The binder, an antibody Fv, covers a patch of helix and loop on a winged helix-turn-helix domain-containing protein from Bacteroidota. The patch is rich in glutamates, with two neighbouring tyrosines and a lysine-arginine pair. All structures and outcomes here are computed predictions, untested by experiment.

Target sequence: MITEKLKNDVRTVLATLEEEGMMSVGELVYYTNLEEQDIMQVLAWLNEEKKVYLSSEKKRDCHVMLIY

Starting binder: VH: EVQLQQSGAELVKPGASVKLSCKASGYDFTKYRMYWVKQRPGQGPEWIGEINPRRDRTKFNEKFKSKATLTVDKSSSTAYIQLSSLTSEDSAVYYCSSALIYNDDDDYEAYWGQGTTLTVSS VL: DVVMTQTPKFLLVSAGDRVTITCKASQSVSDYVAWYQQKPGQSPKLLIYYASYRYTGVPDRFTGSGYGTDFTFTISAVQAEDLAVYFCQQGYYAPATFGGGTKLEIK

This is the structural model for those sequences.
């Protein structure tokens, strides 16, 4: 079940990763201006869809790359 | 070894412009953002803005948007900040800084240049 | 912009003393707080990130804690080499903002 907000947040995060390349979770929060919990929800969804690689489950150690 | 080597001290007159440089070595300059920081004596640092050399994308602290221009020269791995319409309020130490993220166990590396002192004096 | 209010502004202590520095954010920044050390004539150096995690090579006597708006940085047993100015910095909301600094001097 995908809300309109989640769809918009996913679009924002994907666009940011495409432009910036690999990013930490903290960088995604800072550069997208989305709240931390929204970023984590987006990343969980993208990871389940195999659209991103997450280097760790722990926020402080996690960096994110698109899977092409 | 990662290094950020900044240009030397500048003494300039009010109303002039100045261009400060930050030469990077020891990493792929085009993969990481470069940040610029202003620090006046006795005050906390202030973020000026950043440039992503990958697409020359800049973002600014609104306070500095009309004061500073950020550029890069990819061929020399050098970032520049140009400060315009100088006043005594622009007298400060200016730092370049970069944060590098690696795929292995090292999650985060933070590097700073040595700083450039700018003095604006009549 | 998020205002980081740092206290105290100055500390004069003896070697071996415990030092505590606080930062209060004007709104919640989660745990996106870093602490820096700036020795005289040097650039800032990162000590703590995500409020509590030590940067590579930072001695155990430096610790941080906090979440939301209230953050604490502690030096458990101050050494002479710790003479510096210390800054907090939030990285949750753009632009990143710093505290005003705490100058630490040792008798």
């Amino acid at each position: 079940m995908i809300t309109e907000k989640l769809k918009n947040d996913v679009r924002t995060v994907l666009a940011t990763l495409e432009e910036e390349g690999m990013m930490s979770v903290g960088e995604l929060v800072y550069y997208t201006n989305l709240e931390e919990q929204d970023i984590m929800q987006v990343l969980a969804w993208l990871n389940e869809e195999k659209k991103v690689y997450l280097s760790s489950e722990k926020k402080r150690d996690c960096h994110v790359m698109l899977i092409y | 070894e990662v290094q950020l080597q900044q240009s030397g001290a500048e003494l300039v007159k009010p109303g002039a412009s100045v261009k400060l440089s930050c030469k990077a070595s020891g990493y792929d300059f085009t993969k990481y953002r470069m940040y610029w920081v202003k620090q006046r004596p006795g005050q906390g640092p202030e973020w000026i803005g950043e440039i992503n050399p990958r697409r020359d994308r800049t973002k600014f602290n609104e306070k500095f948007k009309s004061k500073a221009t950020l550029t890069v020269d990819k061929s020399s791995s050098t970032a520049y900040i140009q400060l315009s319409s100088l006043t005594s309020e622009d007298s400060a130490v200016y730092y370049c800084s970069s944060a590098l993220i690696y795929n292995d166990d090292d999650d985060y590396e933070a590097y700073w240049g040595q700083g450039t002192t700018l003095t604006v004096s009549s | 912009d998020v205002v980081m209010t740092q206290t105290p502004k100055f500390l004069l202590v003896s070697a071996g003393d415990r030092v505590t520095i606080t930062c209060k954010a004007s709104q919640s920044v989660s745990d996106y707080v870093a602490w820096y050390q700036q020795k005289p004539g040097q650039s800032p150096k990162l000590l703590i990130y995500y409020a509590s995690y030590r940067y590579t090579g930072v001695p155990d006597r430096f610790t941080g804690s906090g979440y939301g708006t209230d953050f604490t940085f502690t030096i458990s047993a101050v050494q002479a080499e710790d003479l510096a100015v210390y800054f907090c910095q939030q990285g949750y909301y753009a632009p990143a903002t710093f505290g005003g600094g705490t100058k630490l001097e040792i008798k």

Binder residues are marked HC (heavy chain) or LC (light chain) and numbered sequentially along each chain. Each design is made from the baseline, the best so far, and its mutations carry forward only if it improves on that baseline.

## HC 33, LC 49 and LC 96

What happens with HC Arg33Gly, LC Tyr49Trp and LC Ala96Ser? A large loss is predicted, with no reliable pose. In the baseline, HC Arg33 in CDR-H1 forms salt bridges with target Glu20 and Glu27, which glycine cannot do. LC Ala96 in CDR-L3 rests against target Tyr30, while framework LC Tyr49 only grazes target Arg60. Any of the three could contribute.

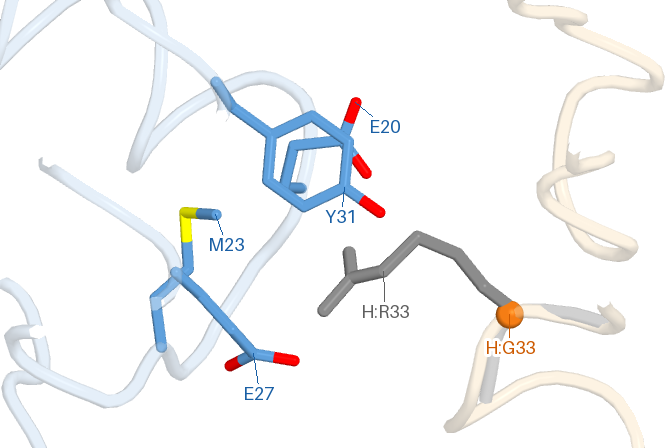
HC Arg33Gly overlaid on the baseline pose near target Glu20, Glu27 and Tyr31, with the old side chain gray, the new orange and target residues blue. Throughout, dashed lines are the polar contacts of just the one model drawn; some don't hold up in repeat predictions, and the text doesn't count them.

## LC 31

How does LC Asp31Asn fare in CDR-L1? It is expected to hurt. The aspartate sits near the like charge of target Glu36 but pairs with target Lys59. The new pose is uncertain, though the result suggests that attraction to the basic loop outweighs the repulsion.

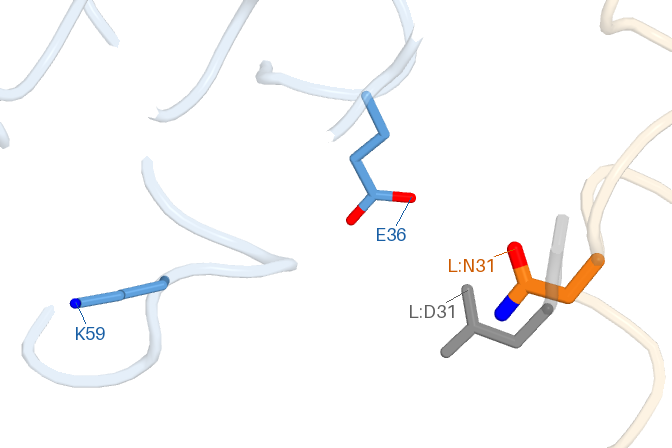
LC Asp31Asn beside target Glu36 and Lys59.

## HC 103, LC 49 and LC 93

What about HC Asn103Gln, LC Tyr49Leu and LC Tyr93Trp? Together they are predicted to destabilize the complex, and the pose is unresolved. The first two positions only brush the target. LC Tyr93 hydrogen-bonds to target Glu35, so losing its hydroxyl is one possible cause.

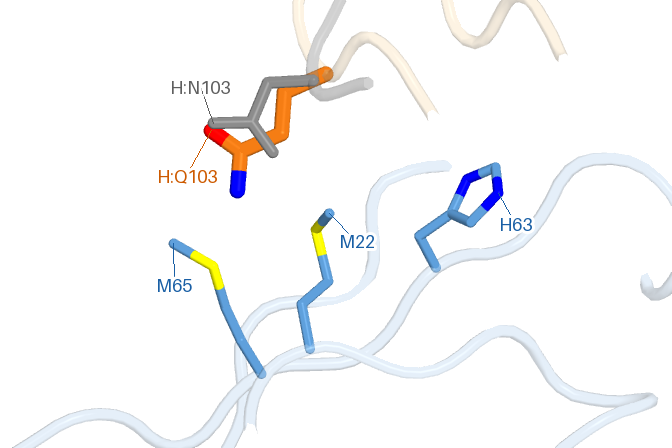
HC Asn103Gln near target Met22, His63 and Met65.

## HC 107 and LC 95

What do HC Asp107Leu and LC Pro95Asp bring? They bring a large predicted loss and no dependable pose. Leucine removes a CDR-H3 charge close to target Asp61, but puts a hydrophobic group in polar surroundings. Replacing the proline, which skims target Tyr30, may also alter the shape of CDR-L3.

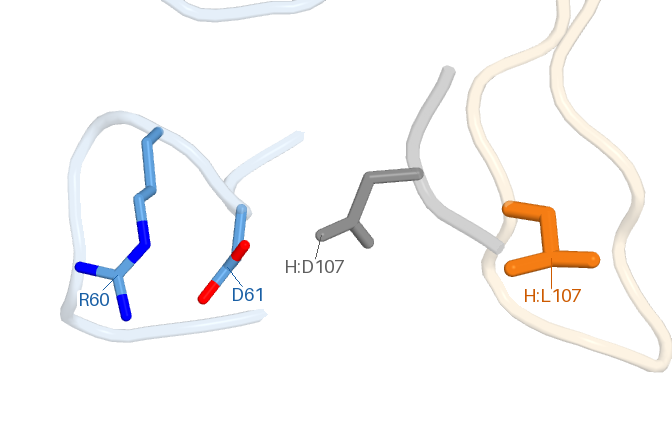
HC Asp107Leu overlaid on the baseline pose near target Arg60 and Asp61.

## HC 50 and LC 96

How do HC Glu50Met and LC Ala96Phe work out? They are expected to hurt badly, with no trustworthy placement on the target. HC Glu50 in CDR-H2 hydrogen-bonds to target Tyr31, a job methionine does poorly. Phenylalanine may crowd target Tyr30, which both touches LC Ala96 and hydrogen-bonds to its backbone.

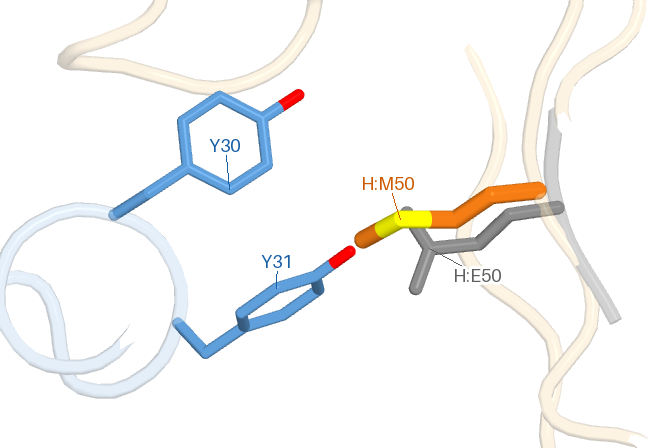
HC Glu50Met overlaid on the baseline pose beside target Tyr30 and Tyr31.

## LC 50, 92 and 94

What follows from LC Tyr50Ala, Tyr92Phe and Ala94Val? The complex is predicted to be greatly destabilized, its pose unclear. The mutations remove a ring lying against target Lys59 and Arg60, delete a hydroxyl near target Glu35 and Glu36, and add bulk beside target Tyr30. Their effects cannot be separated.

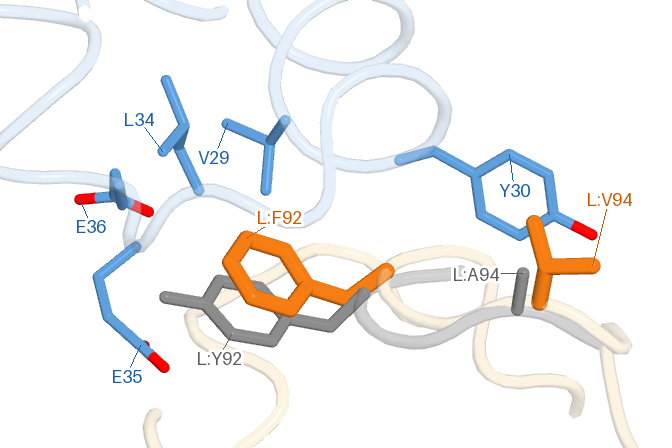
LC Tyr92Phe and Ala94Val overlaid on the baseline pose near target Val29, Tyr30, Glu35 and Glu36.

## HC 107, LC 30 and LC 93

What about HC Asp107Asn, LC Ser30Pro and LC Tyr93Arg? This is a predicted gain, and all three join the baseline. LC Arg93 replaces a hydrogen bond to target Glu35 with a salt bridge and also bonds to the backbone of target Asn33. HC Asn107 removes the like charge near target Asp61, while LC Pro30 gives up a hydrogen bond to target Glu36.

The pose shifts, pairing HC Arg55 with target Glu18 and parting LC Asp31 from target Lys59. Better charge matching is a plausible reason for the gain, but the credit is shared.

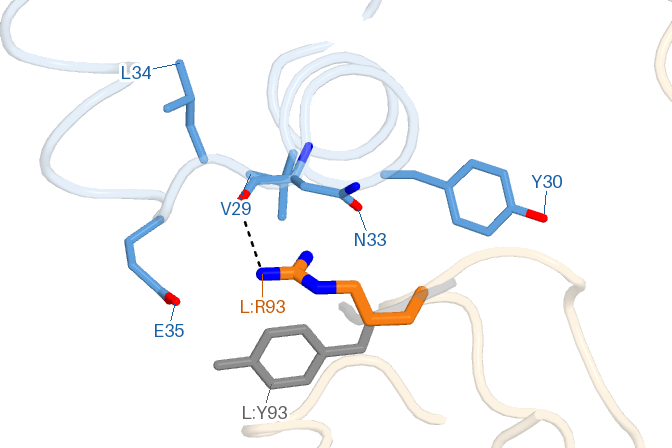
LC Tyr93Arg near target Asn33, Leu34 and Glu35.

## HC 28, LC 93 and LC 96

How do HC Asp28Thr, LC Arg93Tyr and LC Ala96Ile compare? A large loss is predicted, without a settled pose. HC Asp28 has no lasting target contact. Likelier causes are the missing salt bridge to target Glu35 and a branched side chain crowding target Tyr30.

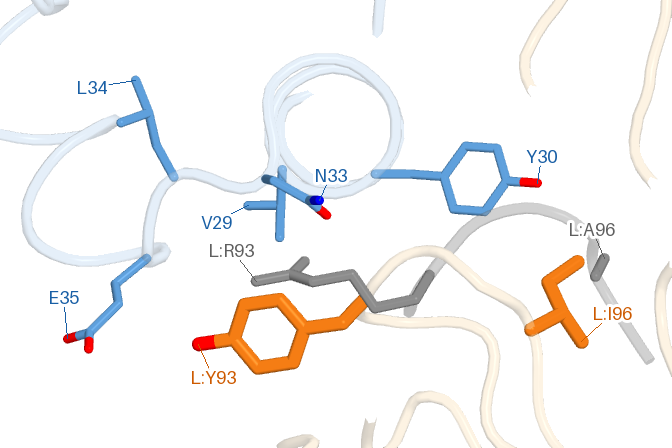
LC Arg93Tyr and Ala96Ile near target Tyr30, Asn33 and Glu35.

## LC 32

What does LC Tyr32Lys do in CDR-L1? The prediction is essentially unchanged, so the tyrosine stays. Its contact with target Val29 and hydrogen bond to target Glu36 disappear, and the lysine lands near the like charge of target Arg60. The pose moves, however, and new salt bridges from HC Lys59 to target Glu19 and Glu20 may compensate.

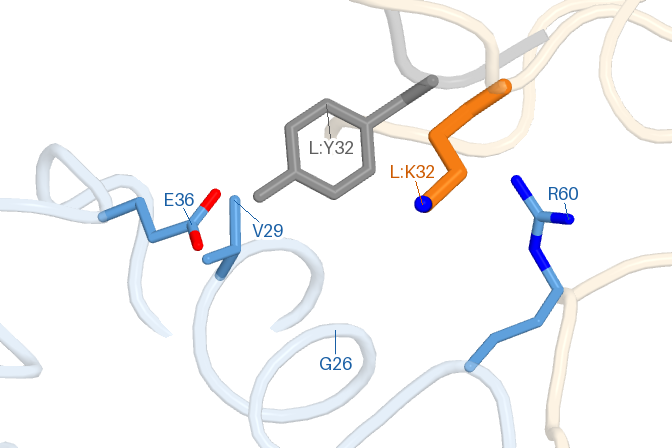
LC Tyr32Lys near target Val29, Glu36 and Arg60.

## HC 33, 102 and 108

What comes of HC Arg33Ser, Tyr102Phe and Tyr108Met? They are expected to hurt, and the pose is in doubt. Serine cannot reproduce the arginine's salt bridges to target Glu20 and Glu27. Both CDR-H3 tyrosines lie against target His63, so changing them may contribute too.

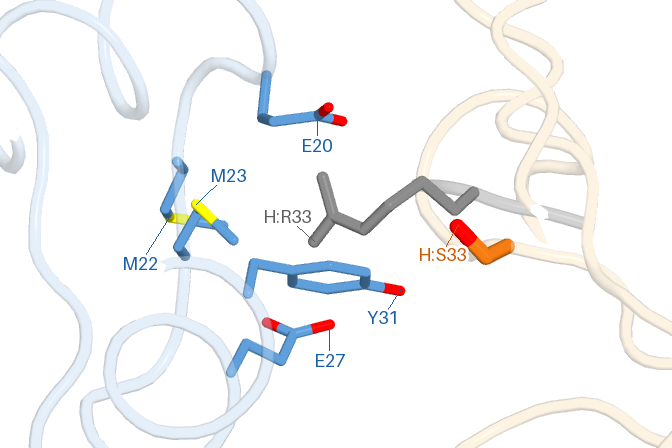
HC Arg33Ser near target Glu20, Met22 and Glu27.

## LC 91

What happens with LC Gly91Met in CDR-L3? It is predicted to stabilize the complex and enters the baseline. Glycine and methionine alike only graze target Tyr30, so the contacts do not explain the gain. Methionine might steady the loop, since glycine allows unusual backbone freedom.

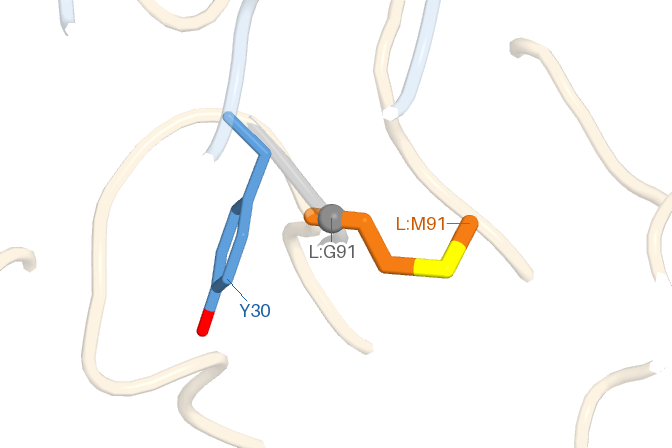
LC Gly91Met beside target Tyr30.

## LC 53, 93 and 96

How do LC Tyr53Asp, Arg93Tyr and Ala96Ile fare? The predicted loss is large, with no reliable pose. LC Tyr53 in CDR-L2 makes only glancing contact with target Lys59 and Arg60. The other two mutations have now accompanied a large loss twice, which casts suspicion on that pair, at target Glu35 and Tyr30, without singling out either.

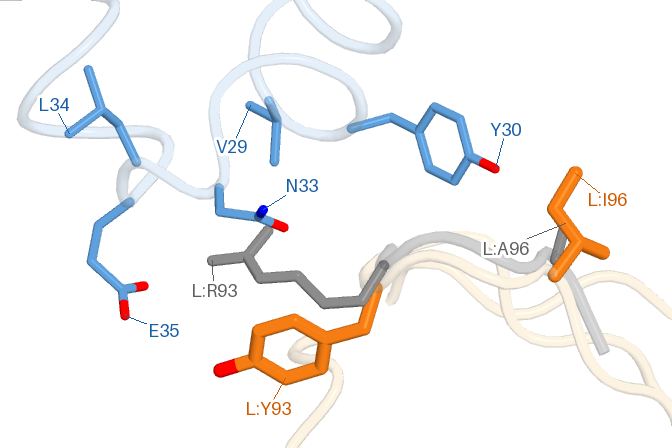
LC Arg93Tyr and Ala96Ile near target Val29, Tyr30, Asn33 and Glu35.

## HC 33, HC 102 and LC 32

What about HC Arg33Lys, HC Tyr102Ser and LC Tyr32His? The combination gives a predicted loss. Yet HC Lys33 forms salt bridges with target Glu20 and Glu27, and LC His32 keeps the contacts with target Val29 and Glu36. HC Ser102 nearly loses touch with target His63, and LC Asp31 nears the like charge of target Glu36, but the contacts offer no clear explanation.

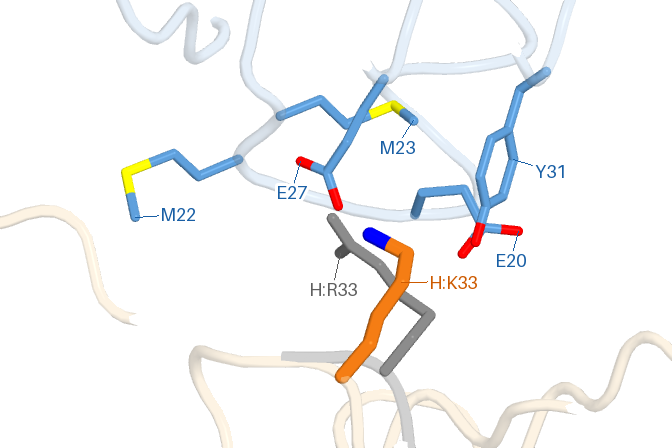
HC Arg33Lys near target Glu20, Glu27 and Tyr31.

## HC 102 and LC 32

Where do HC Tyr102Arg and LC Tyr32Ile lead? They are predicted to destabilize the complex severely, leaving the pose undetermined. Arginine could bring positive charge near target Arg60. Isoleucine cannot hydrogen-bond to target Glu36, although the lysine design loses that bond at no net cost.

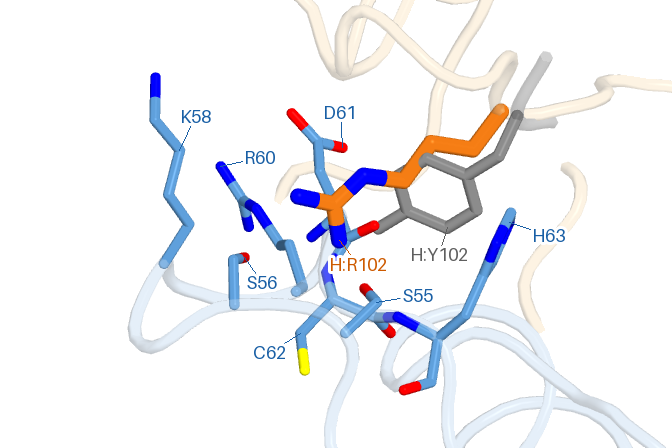
HC Tyr102Arg overlaid on the baseline pose near target Arg60, Asp61 and His63.

## HC 101, LC 32 and LC 94

What do HC Ile101Pro, LC Tyr32Asn and LC Ala94Gly do? They are expected to hurt. HC Pro101 and LC Asn32 make no lasting target contact, while LC Gly94 trades packing against target Tyr30 for a backbone hydrogen bond. The pose shifts and CDR-H2 loses contacts with target Glu18, Glu20 and Gly21, which may account for the loss.

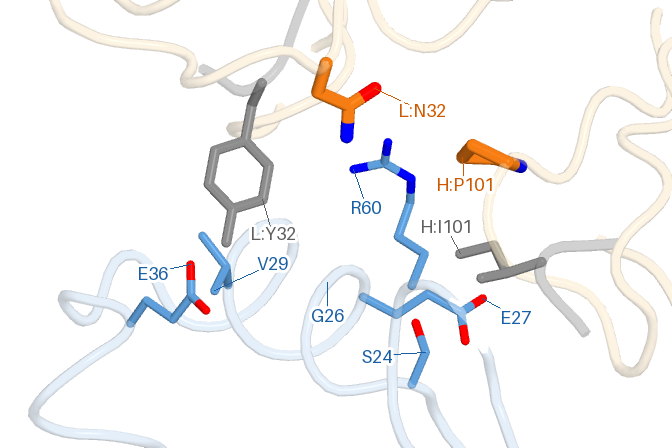
LC Tyr32Asn and HC Ile101Pro near target Ser24, Glu27, Val29 and Glu36.

## LC 50

What about LC Tyr50Asp in CDR-L2? A large loss is predicted. The aspartate keeps contact with target Arg60 and even adds a salt bridge, but across the interface HC Arg54 and Arg55 let go of target Glu18. The broad ring may help seat the whole binder in a way that a short carboxylate cannot.

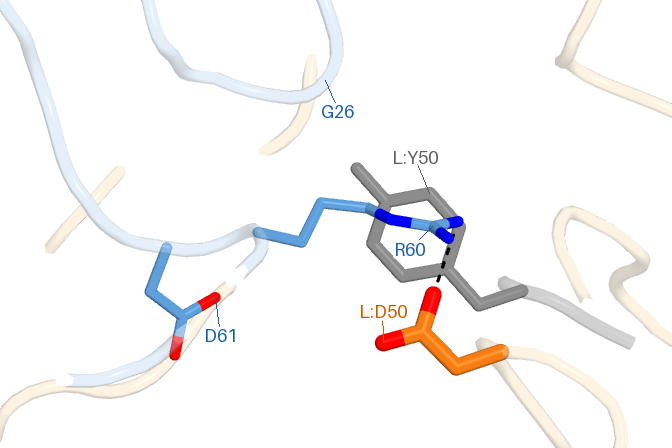
LC Tyr50Asp near target Gly26, Arg60 and Asp61.

## HC 101 and 102

How do HC Ile101Met and Tyr102Ser fare in CDR-H3? They are expected to help, and both carry forward. HC Met101 settles against target His63, which isoleucine only brushes, while HC Ser102 gives up its contact there. LC Tyr50 also gains a hydrogen bond to target Asp61. The flexible methionine may take over the tyrosine's role, though neither mutation is tested alone.

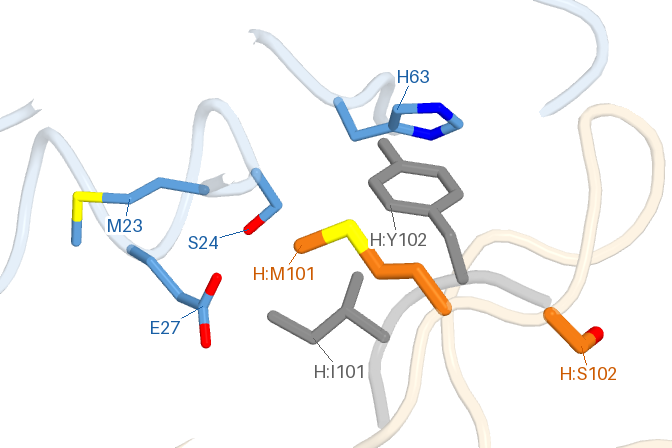
HC Ile101Met and Tyr102Ser near target Ser24, Glu27 and His63, with the old binder overlaid on the new pose.

## HC 102, HC 103 and LC 96

What happens with HC Ser102Tyr, HC Asn103Pro and LC Ala96Leu? The result is a large predicted loss. HC Tyr102 skims target Arg60 and His63, and HC Pro103 gains contact with target Asp61 and His63. But LC Leu96 loses the backbone hydrogen bond to target Tyr30, and in the shifted pose HC Glu50 switches from target Tyr31 to Tyr30. Crowding at these tyrosines is a plausible cause.

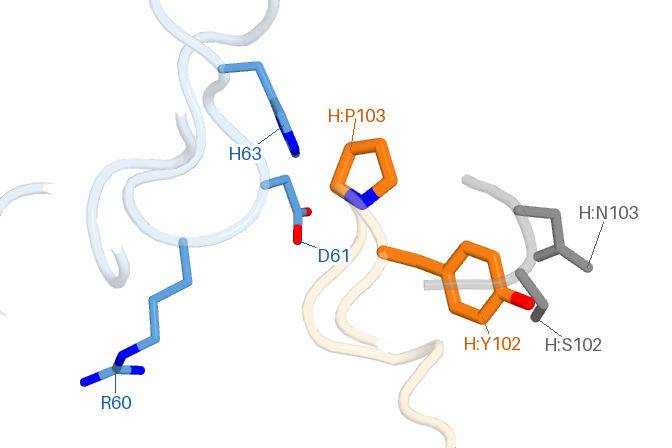
HC Asn103Pro and Ser102Tyr near target Arg60, Asp61 and His63, with the old binder overlaid on the new pose.

## The resulting design

The best design carries HC Ile101Met, Tyr102Ser and Asp107Asn, with LC Ser30Pro, Gly91Met and Tyr93Arg. It is a large predicted gain over the start, and its interface is modelled with moderate confidence.

Final binder: VH: EVQLQQSGAELVKPGASVKLSCKASGYDFTKYRMYWVKQRPGQGPEWIGEINPRRDRTKFNEKFKSKATLTVDKSSSTAYIQLSSLTSEDSAVYYCSSALMSNDDDNYEAYWGQGTTLTVSS VL: DVVMTQTPKFLLVSAGDRVTITCKASQSVPDYVAWYQQKPGQSPKLLIYYASYRYTGVPDRFTGSGYGTDFTFTISAVQAEDLAVYFCQQMYRAPATFGGGTKLEIK

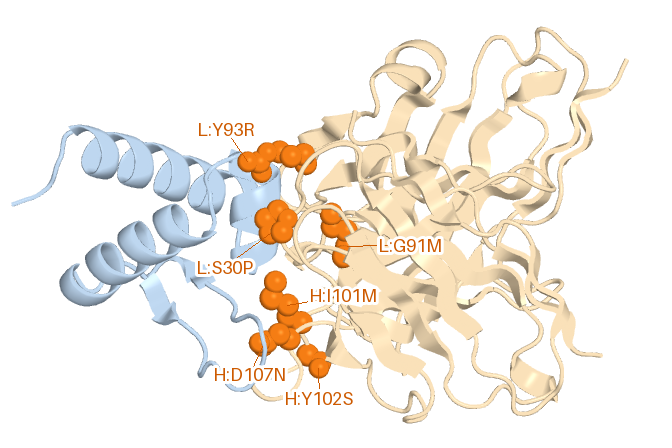
The whole final complex, with the target pale blue, the binder pale orange and side chains that differ from the start as orange spheres.

## What this target wants

The predictions favor positive charge facing the glutamates: HC Arg33 at target Glu20 and Glu27, HC Arg55 and Arg57 along target Glu18 to Glu20, and LC Arg93 at target Glu35. At the target's tyrosines, they favor HC Glu50 as a hydrogen-bond partner for Tyr31 and small LC Ala94 and Ala96 against Tyr30. Every design that replaces LC Ala96 or HC Arg33 shows a predicted loss, although always alongside other mutations.

Along the target's Lys59 to His63 stretch, they favor an acidic LC Asp31, which finally pairs with target Arg60, and an aromatic LC Tyr50. Neutral, polar HC Asn107 appears to suit target Asp61, and HC Met101 with a small neighbour suits target His63. LC Met91 is favored too, for reasons the contacts do not show.

They argue against adding bulk at LC 96, neutralizing LC Asp31, or trading the LC Tyr50 ring for an acid. A new salt bridge can accompany a large predicted loss, so each mutation is best judged across the whole interface.